User: How does a nanobody hold a surface where acidic side chains, which prefer water, lie beside aromatic and aliphatic ones, which prefer burial? The target is the bacterial endoribonuclease HigB.

Target sequence: MEVRLSDMELRFKSKGLKCLYDGEPGGVPSEMVGKLKKLLFALENAETLEQLRKFPGWKLHPLKGGSKDWWSLTVTGNWRLVFRYHEGTNTATGLDLIDYH

Starting nanobody: QVQLVESGGGLVQAGGSLRLSCAASGFNVSTRALAWFRRAPGKEREFVAAISWSGSTTYYTDSVKGRFTISRDHAKNTVSLQMNSLRPEDTAVYYCARISLLAGPYDPSYIGYWGQGTRVTVSA

Folding the sequences together gives this model.
């Protein structure tokens, strides 16, 4: 089935992630830069969020059900890339880098 | 649907100037990084210049630094390349592209959205 949007729009909460997306990596931990680039690149090229399930090590899963639709991808250790996904517009918003214990 | 349309090419004498323009549709130029590439006769497309998503960082191949300036206009949804002090070796078809600064080098094989190109010919 052809989707109205061909790729995902990303909108950021984290200033560090926003800067990384703009080519400036200094606002995120240096050891995470490579992985974060891969995660964001896969997201921006995704036609649907479900396409990210091809990467089992990233452990795509919902954080909360219902209308809020928050999701998580594993960065490294306890660090997660979290965002809200809007299926109708194929948009990820509130992109943020979170450390869980 | 994403589309990119270049204009402003032409014939110019060495030392002259041209301004290329790229009209974008299907996306806002403020949401993605944009670049210019060029293809000289018998050669592969090569990177010329890029502008980051925010517009705060610009990148240039060494041979054009100081002579070419990339810029964009959010109101017109365009990206432009001001080309000054043109040389015969700048002769090429110039392409606008939507790129990602997250991928490694600016490799044309990883770019999914290109314009049709506009020809620039610089005579001696």
């Amino acid at each position: 089935m052809e989707v109205r949007l061909s790729d995902m729009e990303l909108r950021f909460k984290s200033k560090g992630l926003k800067c990384l997306y703009d080519g400036e990596p200094g606002g995120v931990p240096s050891e995470m830069v490579g992985k974060l680039k891969k995660l964001l690149f896969a997201l921006e090229n995704a036609e649907t969020l479900e396409q990210l399930r091809k990467f089992p090590g990233w452990k795509l899963h919902p954080l909360k059900g219902g209308s809020k639709d928050w999701w998580s991808l594993t960065v490294t250790g306890n660090w997660r890339l979290v965002f809200r996904y809007h299926e109708g517009t194929n948009t990820a918003t509130g992109l943020d880098l979170i450390d869980y214990h | 649907q994403v589309q990119l349309v270049e204009s402003g090419g032409g014939l110019v004498q060495a030392g002259g100037s041209l301004r290329l323009s790229c009209a974008a549709s299907g996306f806002n130029v403020s949401t993605r990084a944009l670049a210019w590439f060029r293809r000289a006769p018998g050669k592969e497309r090569e990177f010329v210049a890029a502008i980051s998503w925010s517009g705060s960082t610009t990148y240039y191949t060494d041979s054009v630094k100081g002579r070419f300036t990339i810029s964009r206009d959010h109101a017109k949804n365009t990206v432009s390349l001001q080309m000054n002090s043109l040389r015969p070796e700048d002769t090429a078809v110039y392409y606008c592209a939507r790129i990602s600064l997250l991928a490694g080098p600016y490799d044309p094989s990883y770019i999914g959205y290109w314009g049709q190109g506009t020809r620039v010919t610089v005579s001696a």

Expert: It has to supply both polar partners and nonpolar cover. In the starting model, CDR1 meets the target's Asp7 and Glu44, CDR2 surrounds its Asp22, and CDR3 lies against helical residues including its Tyr21 and Phe41. All structures and outcomes here are computed predictions, not measurements. Numbering runs sequentially along each chain, without an antibody scheme.

User: Each step is compared with the reference, the best design so far. What does L102A in CDR3 do?

Expert: It is predicted to diminish binding. The binder's Leu102 nestles among the target's Leu20, Tyr21, Lys37, Leu40 and Phe41. The variant has no reliable placement, but alanine is probably too short to cover this largely nonpolar patch.

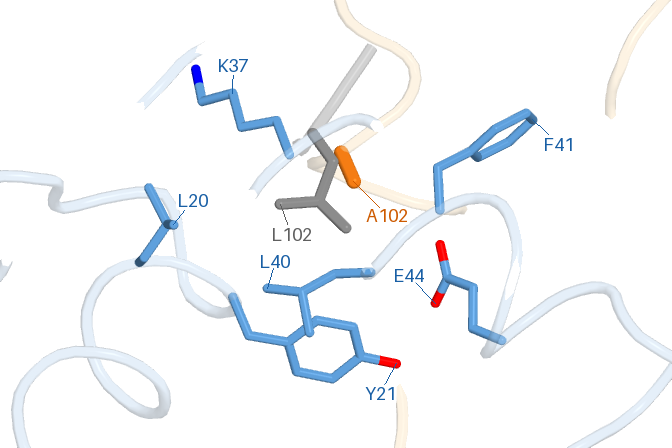
L102A, with the old side chain gray, the new one orange, and target Leu20, Tyr21, Lys37, Leu40, Phe41 and Glu44 blue. Throughout, dashed lines are the polar contacts of just the one model drawn; the text goes by what most predictions agree on, which may be fewer bonds.

User: And S100N, in the same loop?

Expert: The modelled interaction gets weaker. The binder's Ser100 rests on target Phe41 and hydrogen-bonds to target Glu44. Asparagine can also donate a hydrogen bond, but may be too long for this spot; its position is uncertain.

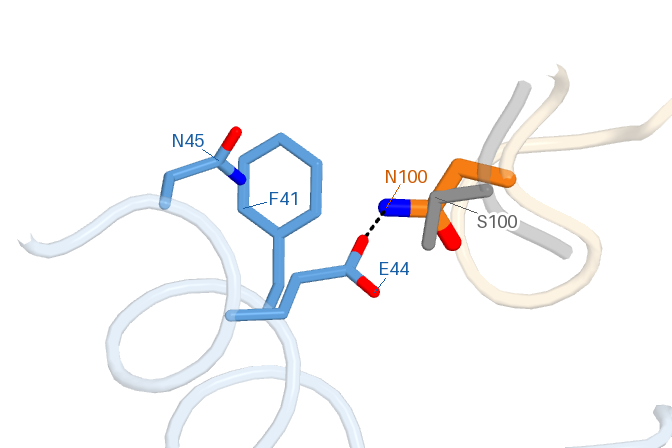
S100N beside target Phe41, Glu44 and Asn45.

User: What about S52D in CDR2?

Expert: That is a large predicted loss. The binder's Ser52 touches and hydrogen-bonds to target Asp22. No dependable pose emerges with aspartate, plausibly because two neighboring carboxylates repel.

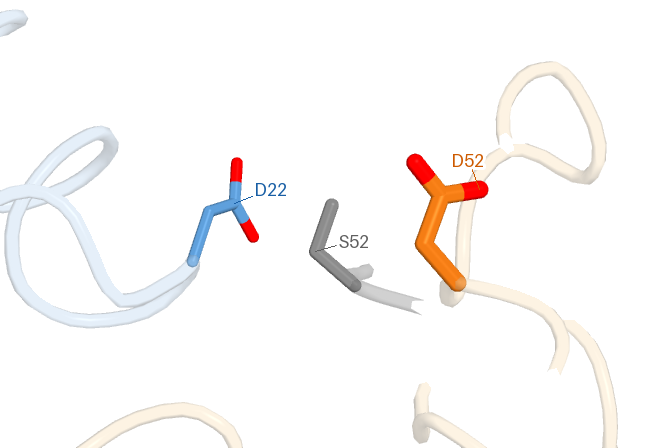
S52D beside target Asp22.

User: How does R32M in CDR1 fare?

Expert: It is strongly disfavored by the calculation. The binder's Arg32 forms salt bridges with the target's Asp7 and Glu44, and hydrogen-bonds to its Tyr21 and the backbone of its Met8 and Glu44. Methionine has neither the charge nor the side-chain donors, which may be why the complex becomes ill-defined.

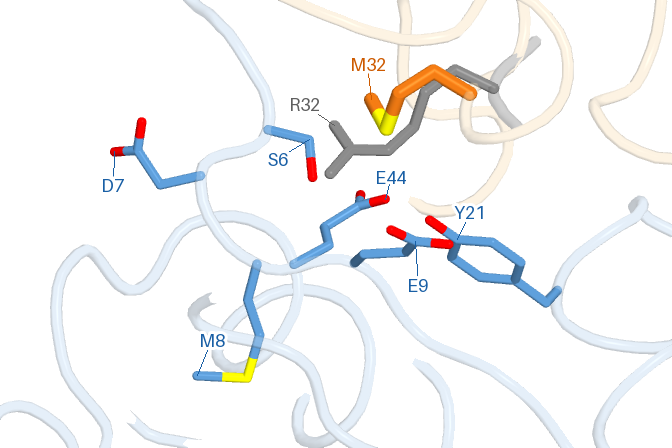
R32M among target Ser6, Asp7, Met8, Glu9, Tyr21 and Glu44.

User: What happens with W53A in CDR2?

Expert: It is predicted to boost binding, and becomes part of the reference. The binder's Trp53 lies against target Lys18, Tyr21 and Asp22. Alanine keeps only the Tyr21 contact and the backbone hydrogen bond to Asp22, while the binder's Ser52 loses its own hydrogen bond to that residue. The contacts do not explain the gain, though the bulky ring may fit awkwardly.

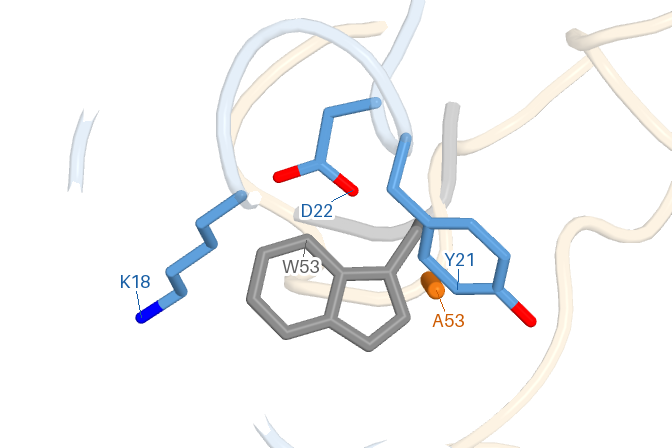
W53A beside target Lys18, Tyr21 and Asp22.

User: On that reference, what does L102S do?

Expert: It is expected to hurt badly. Serine is short and polar, so it presumably cannot replace leucine against the patch around target Leu40 and Phe41. The variant's own contacts are uncertain.

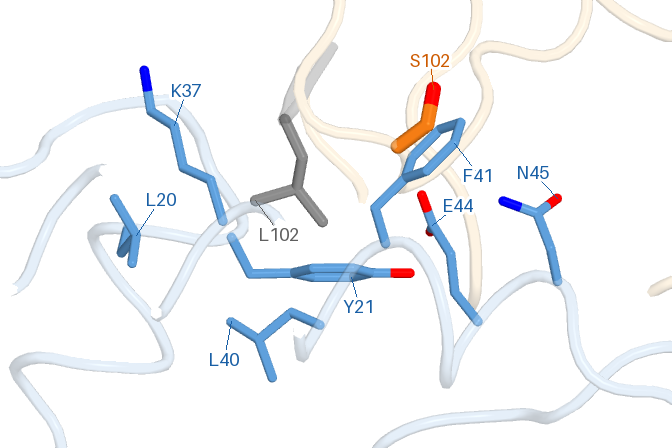
L102S laid onto the earlier design's pose, near target Leu20, Tyr21, Lys37, Leu40 and Phe41.

User: And R32Y?

Expert: The modelled interaction gets much weaker, with no settled binding arrangement. Tyrosine offers a hydroxyl, but being neutral it cannot reproduce arginine's salt bridges to target Asp7 and Glu44, a likely cause.

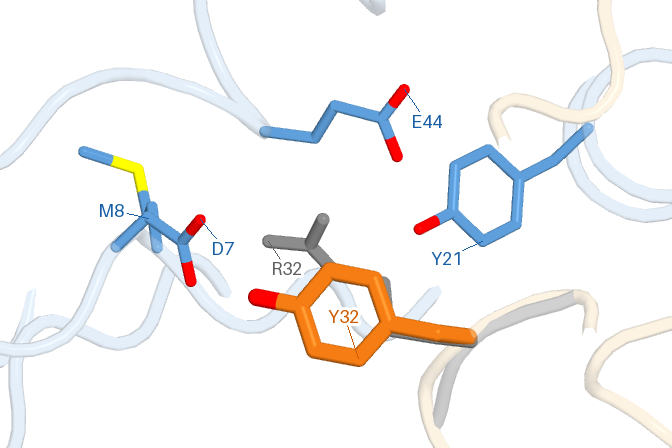
R32Y laid onto the earlier design's pose, near target Asp7, Met8, Tyr21 and Glu44.

User: What about L101K in CDR3?

Expert: This mutation is predicted to diminish binding sharply. The binder's Leu101 sits against target Asp22 and Gly23. Lysine might seem a natural partner for aspartate, yet the variant cannot be placed reliably. Perhaps this position needs close packing, and partly burying a charge costs too much.

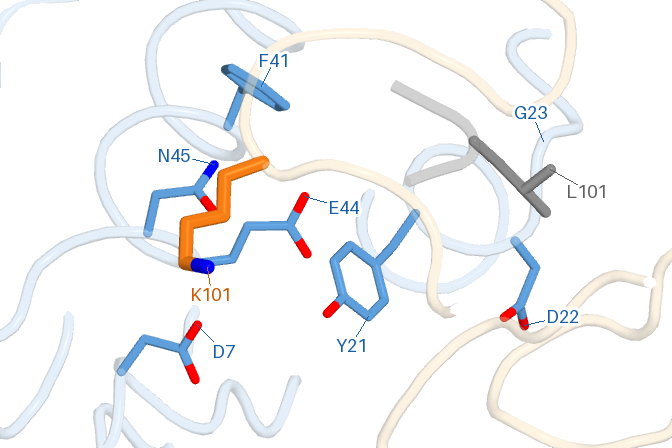
L101K laid onto the earlier design's pose, with target residues including Tyr21, Asp22 and Gly23.

User: How does S100G compare?

Expert: It brings a large predicted loss and an uncertain pose. Glycine removes the side chain that meets target Phe41 and Glu44, and may also loosen the loop.

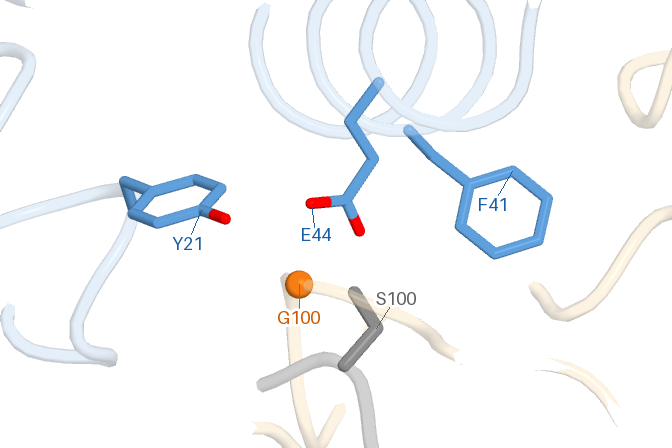
S100G beside target Tyr21, Phe41 and Glu44.

User: What does G104P in CDR3 do?

Expert: It is expected to help, and is carried forward with W53A. Neither glycine nor proline makes a lasting target contact here, so contacts give no explanation. Proline restricts the backbone and may hold CDR3 in a shape suited to binding.

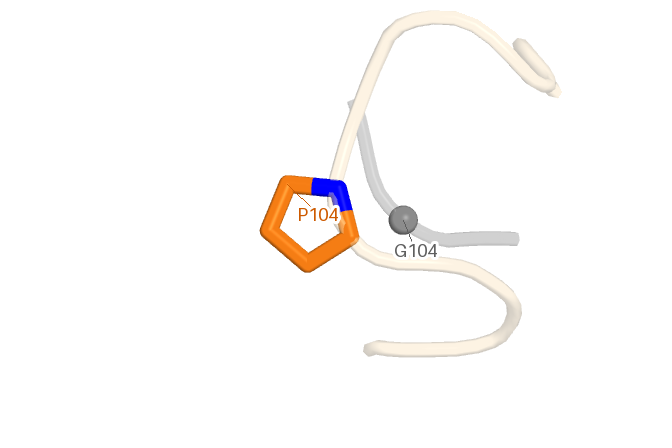
G104P, with no target residue close enough to be drawn.

User: And G112K, further along CDR3?

Expert: The calculation favors it, so it joins the reference. Again, neither residue engages the target consistently. Added positive charge may complement this acidic site, or replacing glycine may steady the loop, but both are inferences.

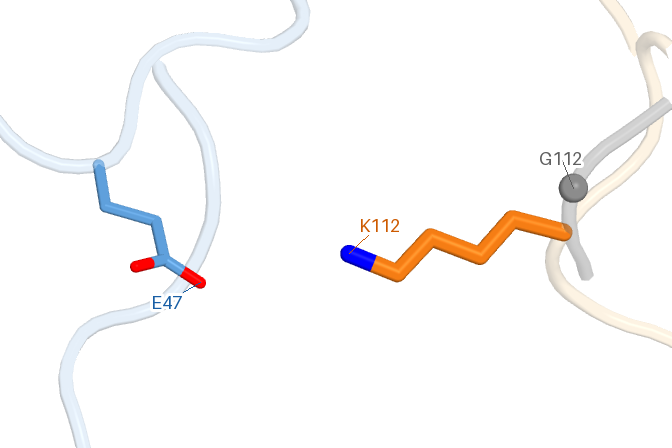
G112K with target Glu47.

User: What does R32Y do in this background?

Expert: It is strongly disfavored. Where arginine bridges target Asp7 and Glu44, tyrosine only grazes target Tyr21 and Glu44. Elsewhere, the binder's Thr31, Ala53 and Leu101 lose their packing against target Glu9, Tyr21 and Asp22, respectively. The binder's Tyr110 now meets target Phe41, while its Lys112 forms a salt bridge and its Tyr113 a hydrogen bond with target Asp7. These additions apparently fail to compensate.

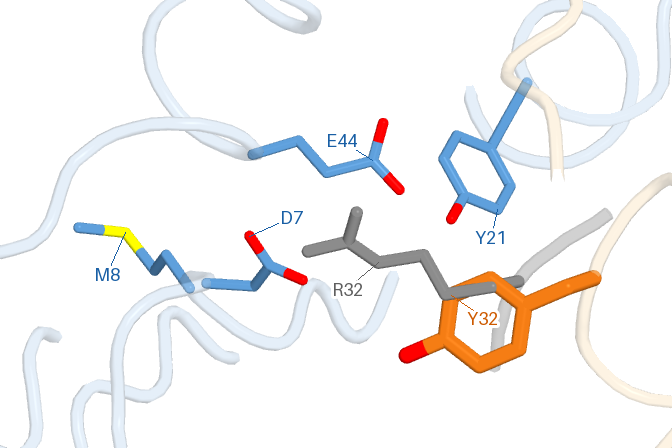
R32Y among target Asp7, Met8, Tyr21 and Glu44.

User: And L102A on the current reference?

Expert: Here the predicted loss is large. Leucine reaches target Tyr21, Lys37, Leu40 and Phe41, whereas alanine retains only Lys37 and Phe41. That supports the idea that the patch needs a larger nonpolar side chain.

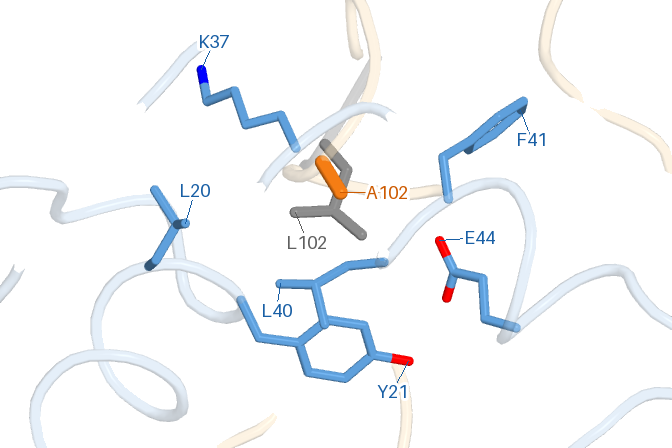
L102A among target Leu20, Tyr21, Lys37, Leu40, Phe41 and Glu44.

User: What about S100Y?

Expert: It is expected to hurt greatly. An aromatic ring could in principle stack on target Phe41, but no trustworthy pose results. Tyrosine probably overfills the space where serine reaches target Glu44.

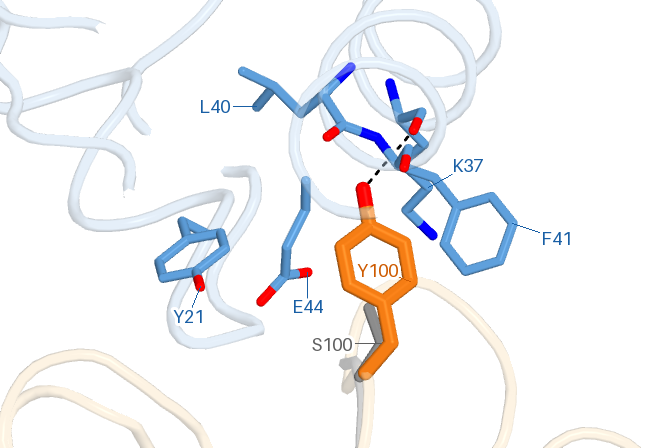
S100Y among target Tyr21, Lys37, Leu40, Phe41 and Glu44.

User: How does R32W fare?

Expert: The modelled interaction gets weaker. Tryptophan lies against target Asp7, Met8 and Glu44 without arginine's salt bridges or hydrogen bonds, and the binder's Thr31 loses its backbone hydrogen bond to target Tyr21. The binder's Tyr59 gains hydrogen bonds to target Glu24 and the Asp22 backbone, and its Lys112 pairs with target Asp7. Together with the ring's packing, these may explain a milder loss than with tyrosine.

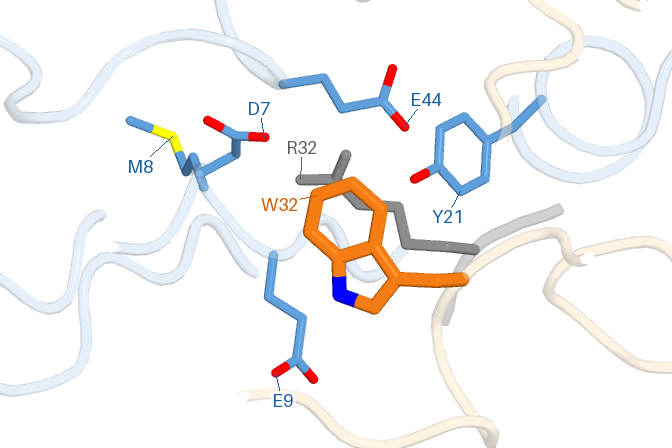
R32W among target Asp7, Met8, Glu9, Tyr21 and Glu44.

User: And S100A?

Expert: It is predicted to diminish binding greatly, and leaves the pose unresolved. Alanine is serine without the hydroxyl, which points to the hydrogen bond with target Glu44 as important. Asparagine's smaller loss fits that reading, although it comes against an earlier reference.

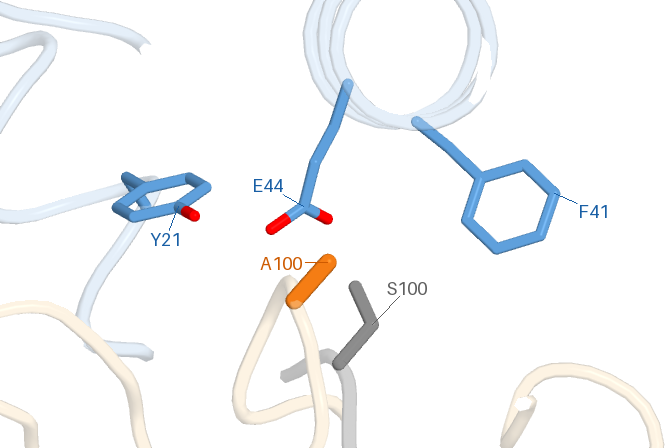
S100A beside target Tyr21, Phe41 and Glu44.

User: Which design ranks highest overall?

Expert: W53A+G104P+G112K, a large predicted gain over the start, with a confidently modelled interface.

Its sequence is: QVQLVESGGGLVQAGGSLRLSCAASGFNVSTRALAWFRRAPGKEREFVAAISASGSTTYYTDSVKGRFTISRDHAKNTVSLQMNSLRPEDTAVYYCARISLLAPPYDPSYIKYWGQGTRVTVSA

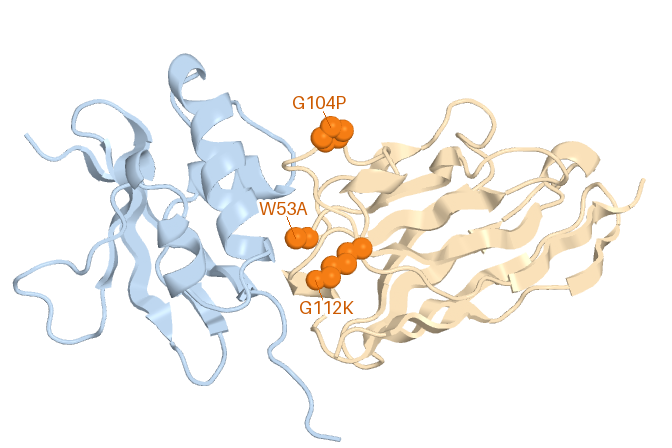
The whole final complex, with the target pale blue, the binder pale orange, and the side chains of W53A+G104P+G112K as orange spheres.

User: So what does this target want from a binder?

Expert: The predictions favor arginine at binder position 32 to pair with target Asp7 and Glu44, and a small hydroxyl side chain at 100 beside target Phe41 and Glu44. They favor leucine at 102 to cover the helical patch, and at 101 against target Asp22 and Gly23. Around that aspartate, small neutral residues at binder positions 52 and 53 are preferred. The binder's Thr31, Ser54, Arg98 and Ala103 also make contacts, but no mutation tests them. Away from direct contact, proline at 104 and lysine at 112 are favored over glycine.

The calculation argues against neutral replacements at 32, an acid at 52, tryptophan at 53, lysine at 101, short side chains at 102, and either enlarging Ser100 or removing its hydroxyl.